Substitutions in a nanobody directed at an archaeal ArsR-type protein

A surface that mixes charged, polar and nonpolar groups poses a chemical problem: a binder must cover the hydrocarbon without stranding polar groups that give up their water. Such a site is found on the target here, an archaeal HTH ArsR-type domain-containing protein, and the binder is a 118-residue nanobody. All structures and outcomes described are model predictions, not experimental results.

Target sequence: MNYFICMDYDMLAFVKDGKYRIKVLQYLRDNPRLSSEIASYLAIKPASTSRILRDLKDKGLVNSISENTRTVLYSLSDKGKKILEVLK

Starting nanobody: EVQLVESGGGLVQPGGSLRLSCAASGYTKGPNIMGWYRQAPGKGREFVAAITTKGGTSYADSVKGRFTISRDNSKNTVYLQMNSLRAEDTAVYYCAAAFAKDNDYDYWGQGTQVTVSS

In silico complex, binder last:
């Protein structure tokens, strides 16, 4: 019962609304990735990648550790893992 | 030329401990992030842990609570303390470094074998 409360339809709509949001979450499923690795994987500009990752982080779907604004390692949060389980 | 040299691997019984080291050299500006990955036979390379120069850490779920990554900036060395080892931890462990220039894991060590067997 508690898992139905933790997974809302607004978050599912958010994840599905972006062209790249699901792809990023899927790419992080197996391993954390550097922001540069994600940009290369998506074949888009670093600035576009940074906006996608900021949006995901603001929603609590990814965590990060960073030395500076350019060197950032991203990983799925527990919430991000749960969203991917629903979206299989 | 940047070099990463791992050490500390070996054979250990389940429940035992090992400490891996990764010494980094050959650079004018040190790496921003260093990490450990592992690869078991027939499997892909799996993230284990990473640390920034400011002490931020990230761990794979499978090793949280058992492994600790640490860094000695004075020696440019990163350590992986592995406690409560299990058979599924058996793998070649690789050190990796990401430098500010490319913001990518551009450098990898040769790997050190860890074998957990009774």
């Amino acid at each position: 019962m508690n898992y139905f409360i933790c997974m809302d339809y607004d978050m599912l709509a958010f994840v599905k609304d972006g062209k790249y949001r699901i792809k990023v979450l899927q790419y992080l499923r197996d391993n954390p990735r550097l922001s540069s690795e994600i940009a290369s994987y998506l074949a888009i500009k670093p600035a576009s990648t940074s906006r996608i990752l900021r949006d995901l982080k603001d929603k609590g779907l990814v965590n990060s550790i960073s030395e500076n604004t350019r060197t950032v390692l991203y990983s799925l949060s527990d919430k991000g893992k749960k969203i991917l389980e629903v979206l299989k | 030329e940047v070099q990463l040299v791992e050490s500390g691997g070996g054979l250990v019984q389940p429940g035992g401990s090992l400490r891996l080291s990764c010494a980094a050299s050959g650079y004018t500006k040190g790496p921003n992030i260093m990490g450990w990955y592992r690869q078991a036979p027939g499997k892909g390379r799996e993230f284990v842990a990473a640390i920034t120069t400011k002490g931020g850490t990230s761990y794979a779920d499978s090793v949280k609570g058992r492994f600790t990554i640490s860094r000695d900036n004075s020696k440019n060395t990163v350590y992986l303390q592995m406690n409560s080892l299990r058979a599924e931890d058996t793998a070649v462990y690789y050190c990796a470094a990401a430098f500010a220039k490319d913001n990518d894991y551009d450098y990898w060590g040769q790997g050190t074998q860890v074998t957990v067997s009774s």

Numbering is sequential along each chain, with no antibody scheme applied. Initially, the binder's CDR1 meets target E67 and T71, CDR2 lies along the target strand from I65 to E67, and CDR3 reaches target L34, S36 and R70. In the framework, R45 and F47 make backbone hydrogen bonds to target N31, and D61 forms a salt bridge with target K81. Each trial alters the best design so far and is compared with it.

The first trial combines I33->R in CDR1 with D104->G in CDR3, and predicted affinity decreases sharply. Binder I33 packs on target T71, while D104 sits near the like charge of target E37. The variant cannot be placed reliably. Any relief from removing the acid may be outweighed by a long, charged side chain at a nonpolar contact, or by a more flexible loop.

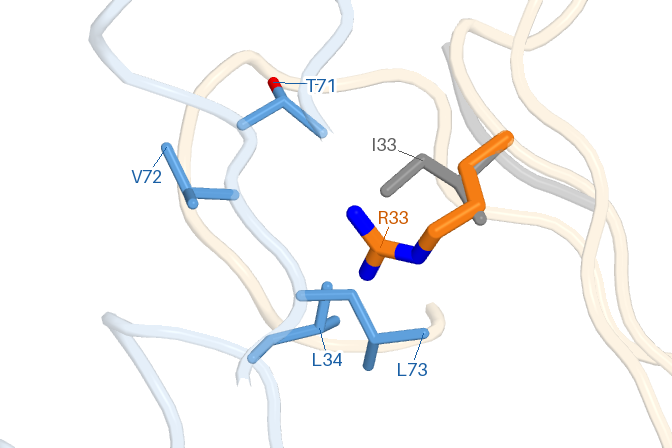
I33->R laid onto the earlier pose near target L34, T71 and L73, with the old side chain gray, the new one orange and target residues blue. Throughout, dashed lines are the polar contacts of just the one model drawn; the text counts only contacts that most of the models share.

K54->Y with G56->V, both in CDR2, is disfavored by the calculation. Binder K54 hydrogen-bonds to and packs on target E67, and G56 grazes target I65. No dependable pose emerges, though losing a lysine beside a glutamate is a plausible cost.

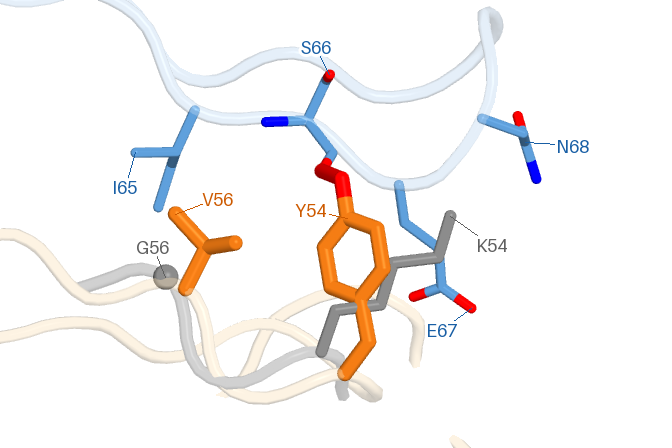
K54->Y and G56->V beside target I65 to N68.

With T53->R in CDR2 and N103->H in CDR3, predicted affinity is essentially unchanged, and the starting design is retained. Arginine keeps the backbone hydrogen bond and packing with target E67, but loses threonine's additional hydrogen bond and forms no salt bridge. Histidine keeps the backbone bond to target S36 while releasing target R70. These losses appear tolerable in this pairing.

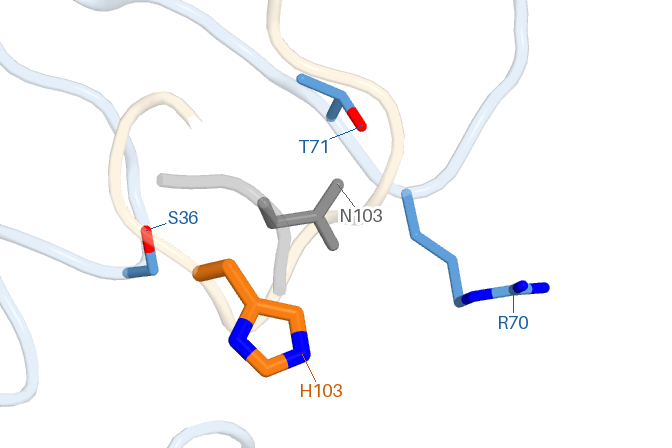
N103->H near target S36, R70 and T71.

A50->P in CDR2 together with D104->E is expected to reduce affinity greatly. Binder A50 lightly touches target I65 and L73, and the variant's position is uncertain. Proline may distort the backbone there, while glutamate preserves the negative charge that lay near target E37.

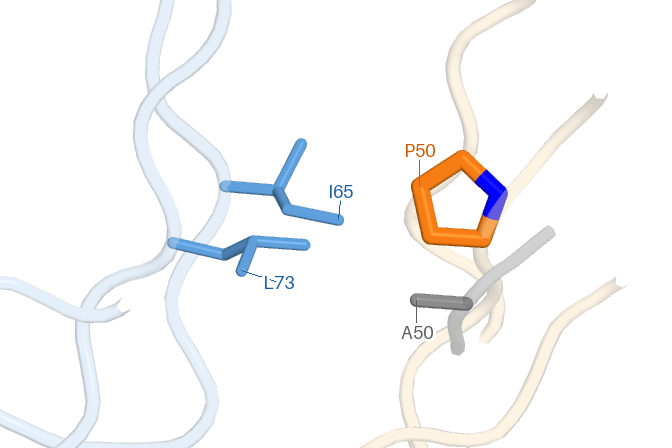
A50->P beside target I65 and L73.

Pairing T53->R with Y105->S in CDR3 brings a large decrease in predicted affinity. Binder T53 bonds to target E67 and Y105 packs on target L34, but the variant has no trustworthy pose. Since R53 was tolerated earlier, suspicion falls on the small serine or on the combination.

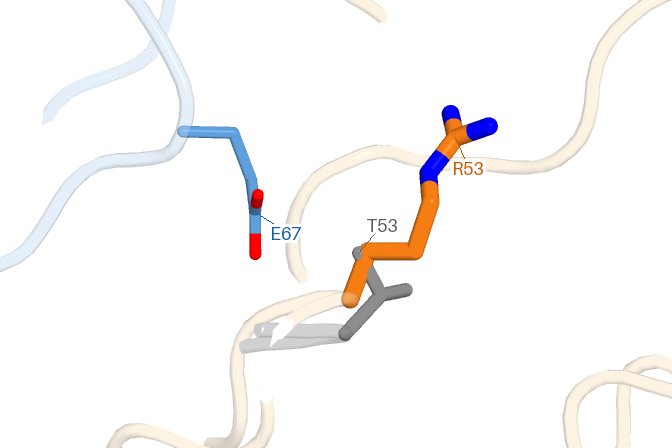
T53->R beside target E67.

The calculation strongly disfavors T53->P with Y105->R. The same contacts with target E67 and L34 are at stake, and again no reliable arrangement is found. Proline lacks both a hydroxyl and a backbone NH, which could undo the hydrogen bonding at binder position 53.

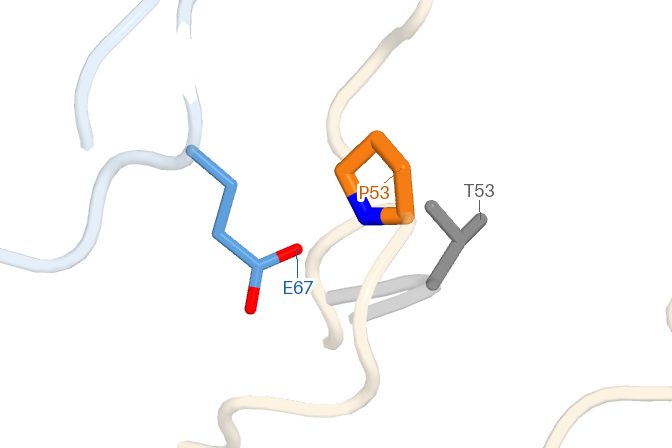
T53->P beside target E67.

For A50->Y with N103->Y, predicted affinity decreases steeply. Large rings replace an alanine close to target I65 and L73 and an asparagine bonded to target S36 and R70. Crowding is possible, although the pose is too uncertain to show it.

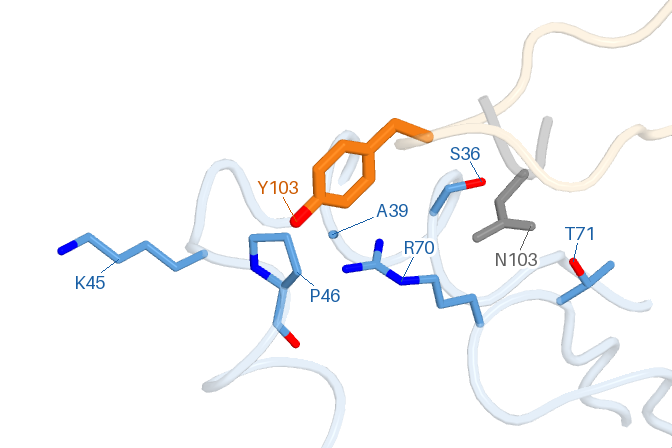
N103->Y laid onto the earlier pose near target S36, R70 and T71.

S58->L in CDR2 with D102->S in CDR3 is expected to enhance affinity, and both are carried forward. Serine at position 58 only skims target I65, L73 and S75, whereas leucine packs on target P32, L73 and S75. Position 102 has no steady contact before or after, and binder N103 loses its bond to the target R70 backbone. Covering a largely nonpolar patch is the likelier source of the gain, though removing an acid may contribute.

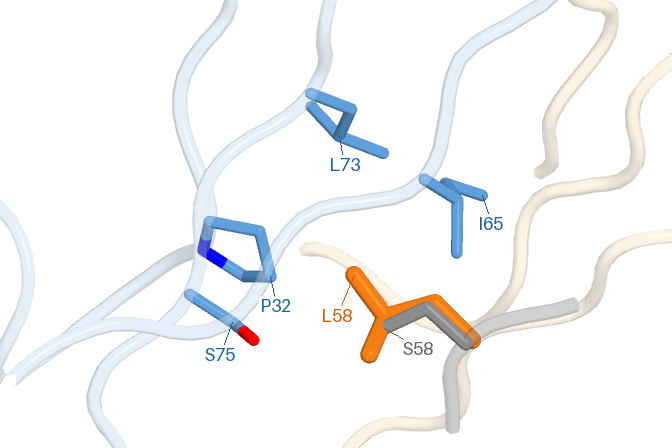
S58->L among target P32, I65, L73 and S75.

When K101->G, D104->P and D106->H enter CDR3 together, predicted affinity increases, giving a new best design so far. Binder D104, which lay against target S36 and near E37, gives way to a proline whose backbone hydrogen-bonds to S36. Positions 101 and 106 previously made no steady contact; now G101 brushes target T71 and H106 packs on target L34. Binder A98 also reaches L34 and T52 engages target E67, while N103 releases target S36 and R70, and F47 leaves target L73. Less repulsion and a reshaped loop could explain the gain, but no single substitution can be credited.

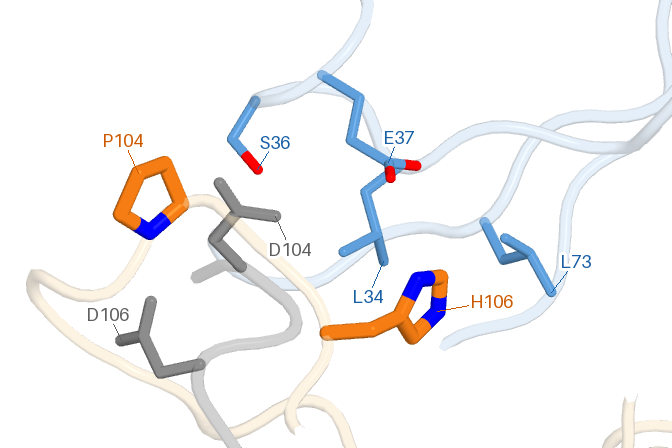
D104->P and D106->H near target L34, S36, E37 and L73.

The calculation favors G56->N with A98->M, and both are kept. In CDR2, asparagine packs on target I65, which glycine hardly reached. In CDR3, methionine extends alanine's contact with target L34 to include L73, and binder A100 gains packing on target T71. Binder T52 and K54 lose hydrogen bonds to target E67, and T52 leaves target S66. Fuller coverage of nonpolar side chains seems to outweigh these losses.

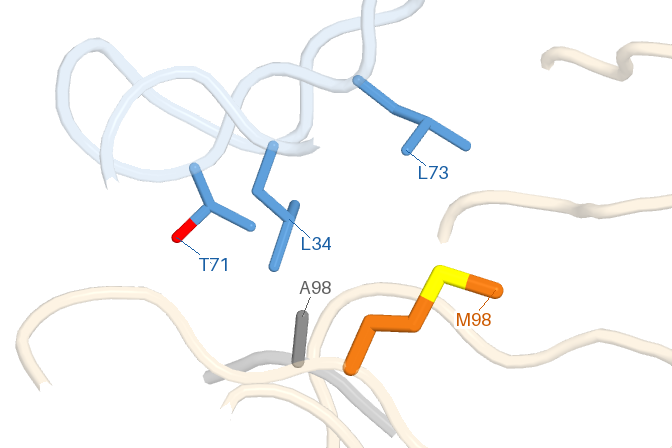
A98->M near target L34, T71 and L73.

P31->I in CDR1, combined with T53->R and K54->S, is expected to reduce affinity substantially. Binder position 31 stays free of steady contact. Serine hydrogen-bonds to target E67, which K54 now scarcely touches, but R53 loses one of threonine's bonds to that residue. Binder Y105 also leaves target S36 and E37, its partners in the best design so far.

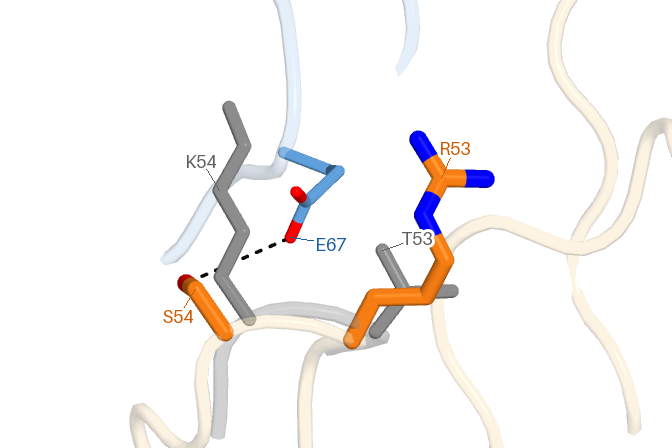
T53->R and K54->S beside target E67.

T53->R and K54->S on their own are also strongly disfavored, so the loss does not require the change at position 31. The same exchange of bonds occurs at target E67, and binder T52 even gains contacts with target S66 and E67. The contacts do not explain so large a decline.

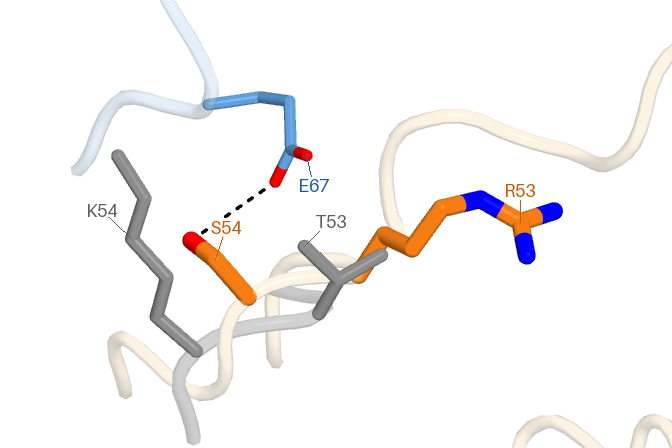
The T53->R and K54->S pair with target E67.

Predicted affinity decreases markedly with I33->S and, in CDR2, T57->I. Binder I33 packs on target T71, T57 grazes target I65, and the variant finds no convincing pose. Like arginine earlier, serine puts a polar group at position 33, hinting that a nonpolar side chain matters there.

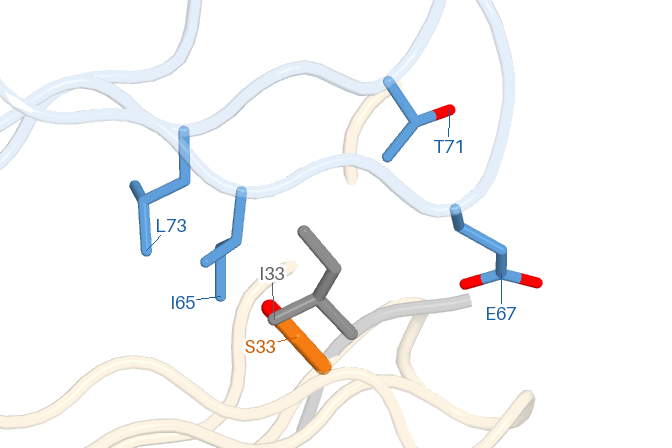
I33->S near target I65, E67, T71 and L73.

N32->E in CDR1 with T53->R is expected to reduce affinity. Glutamate keeps asparagine's packing on target E67 and adds target T71, while R53 retains only the backbone bond to E67. Binder T52 and K54 gain contacts, but an acid against an acid and the loss of threonine's interactions may cost more.

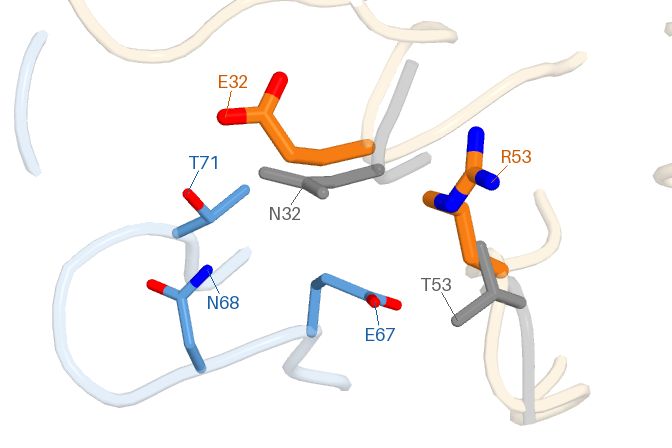
N32->E and T53->R near target E67, N68 and T71.

The combination of A50->F, G101->S and H106->K is heavily disfavored by the calculation. Phenylalanine packs on target P32 and L73, going beyond alanine's light contacts. Lysine forms a salt bridge with target E37, which histidine only brushed, and serine grazes target S36 much as glycine did. Binder P104 gains packing, but L58 loses target P32 and Y105 loses target S36 and E37. The new contacts may simply displace better ones.

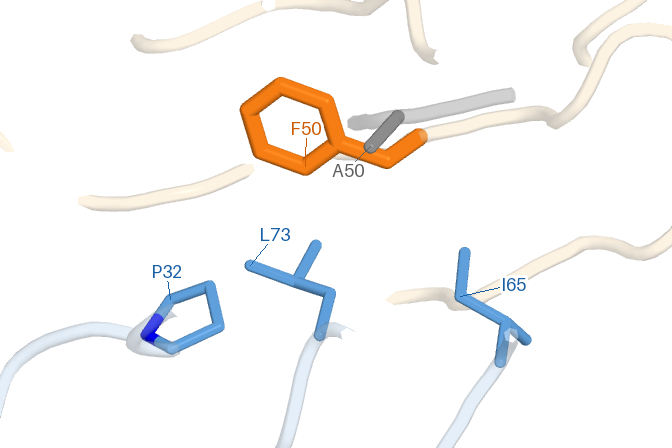
A50->F near target P32, I65 and L73.

With T57->V, L58->P and Y105->M, predicted affinity decreases greatly. The binder shifts: V57 and M105 lose their predecessors' contacts, and P58 keeps only target I65 from leucine's patch of P32, I65, L73 and S75. Binder I33 leaves target T71, and F47 trades target N31 and P32 for I65. The rearranged interface appears to be a poor replacement.

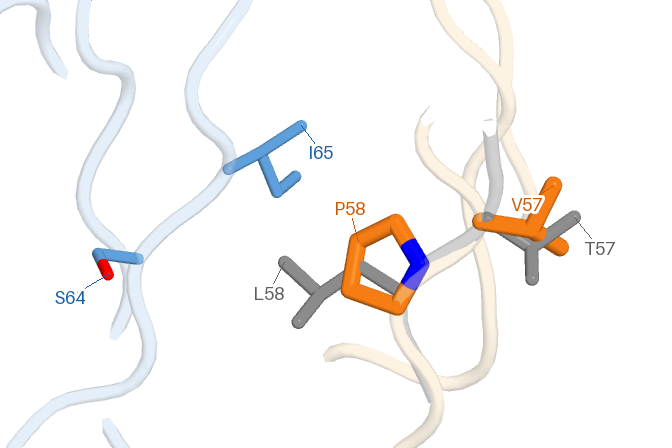
L58->P and T57->V near target S64 and I65, with the old binder laid onto the new pose.

T57->L with L58->F is expected to reduce affinity severely. Both side chains grow, one beside target I65 and the other over the patch around target L73, and the variant cannot be positioned with confidence. Both are hydrophobic, so shape may be the difficulty.

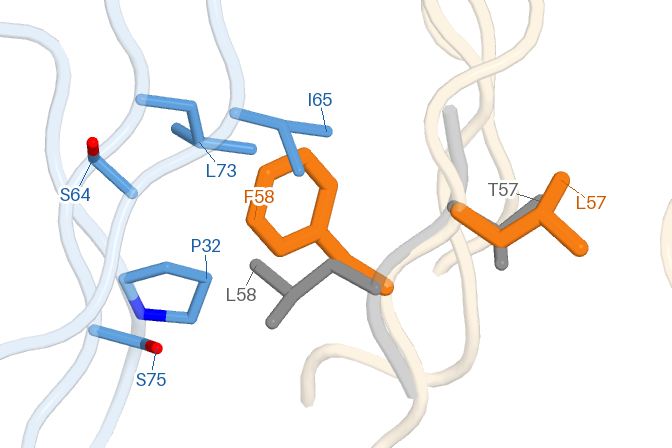
L58->F and T57->L laid onto the earlier pose near target P32, I65, L73 and S75.

N32->T with Y105->N leaves predicted affinity about level and is not adopted. Threonine makes only a glancing contact with target E67, where asparagine packed. At position 105, packing moves from target S36 and E37 to target L34, so an aromatic ring seems dispensable in this setting.

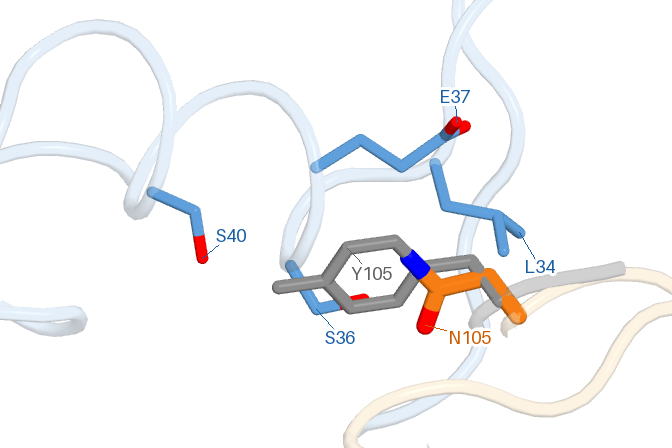
Y105->N near target L34, S36, E37 and S40.

The calculation strongly disfavors T53->L with L58->Y. Leucine removes the hydroxyl facing target E67, and tyrosine brings a bulky ring to the patch around target L73. No reliable pose results, and either substitution could be responsible.

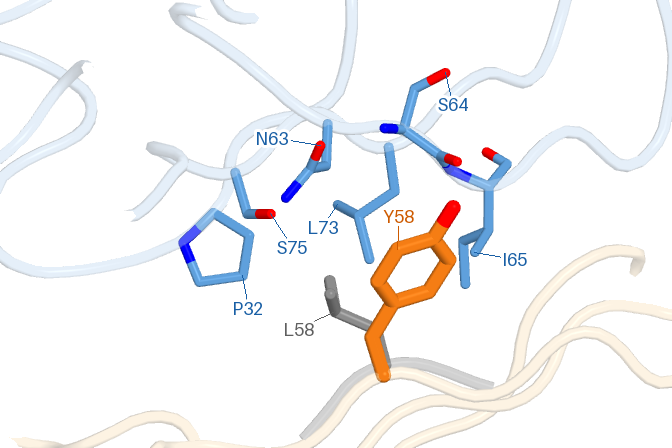
L58->Y laid onto the earlier pose near target P32, I65, L73 and S75.

The best design overall carries G56->N, S58->L, A98->M, K101->G, D102->S, D104->P and D106->H. Its predicted affinity is far higher than that of the starting nanobody, and its modelled interface is moderately confident.

Final nanobody: EVQLVESGGGLVQPGGSLRLSCAASGYTKGPNIMGWYRQAPGKGREFVAAITTKGNTLYADSVKGRFTISRDNSKNTVYLQMNSLRAEDTAVYYCAAMFAGSNPYHYWGQGTQVTVSS

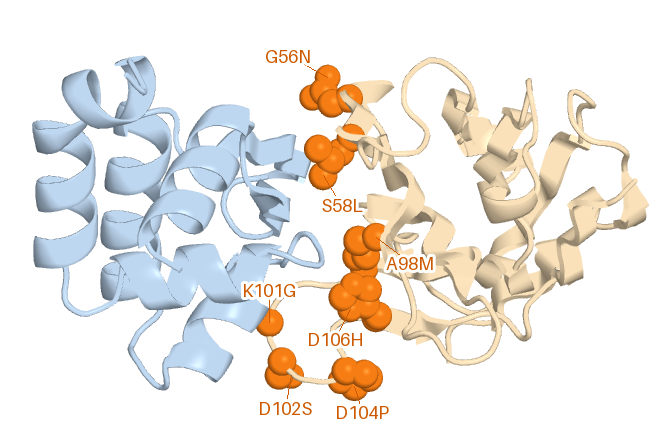
The final complex, with the target pale blue, the binder pale orange and side chains that differ from the start as orange spheres.

The predictions favor covering the target's nonpolar P32, L34, I65 and L73 with side chains of moderate size: leucine at binder position 58 and methionine at 98, with N56 and T52 resting on I65. They also favor keeping I33 against target T71, the small hydrogen-bonding T53 at target E67, and a CDR3 with fewer acids near target E37. Binder Y105 packs on target S36 and E37, although asparagine was tolerated there. The framework contributes backbone bonds from R45 and F47 to target N31, and the salt bridge from D61 to target K81.

The calculation disfavors variants with rings at binder positions 50 or 58, polar residues at 33, or an acid at 32. Arginine at 53 never accompanies a predicted gain, and a new salt bridge does not guarantee one. Because every trial changes more than one residue, these preferences remain inferences from combinations.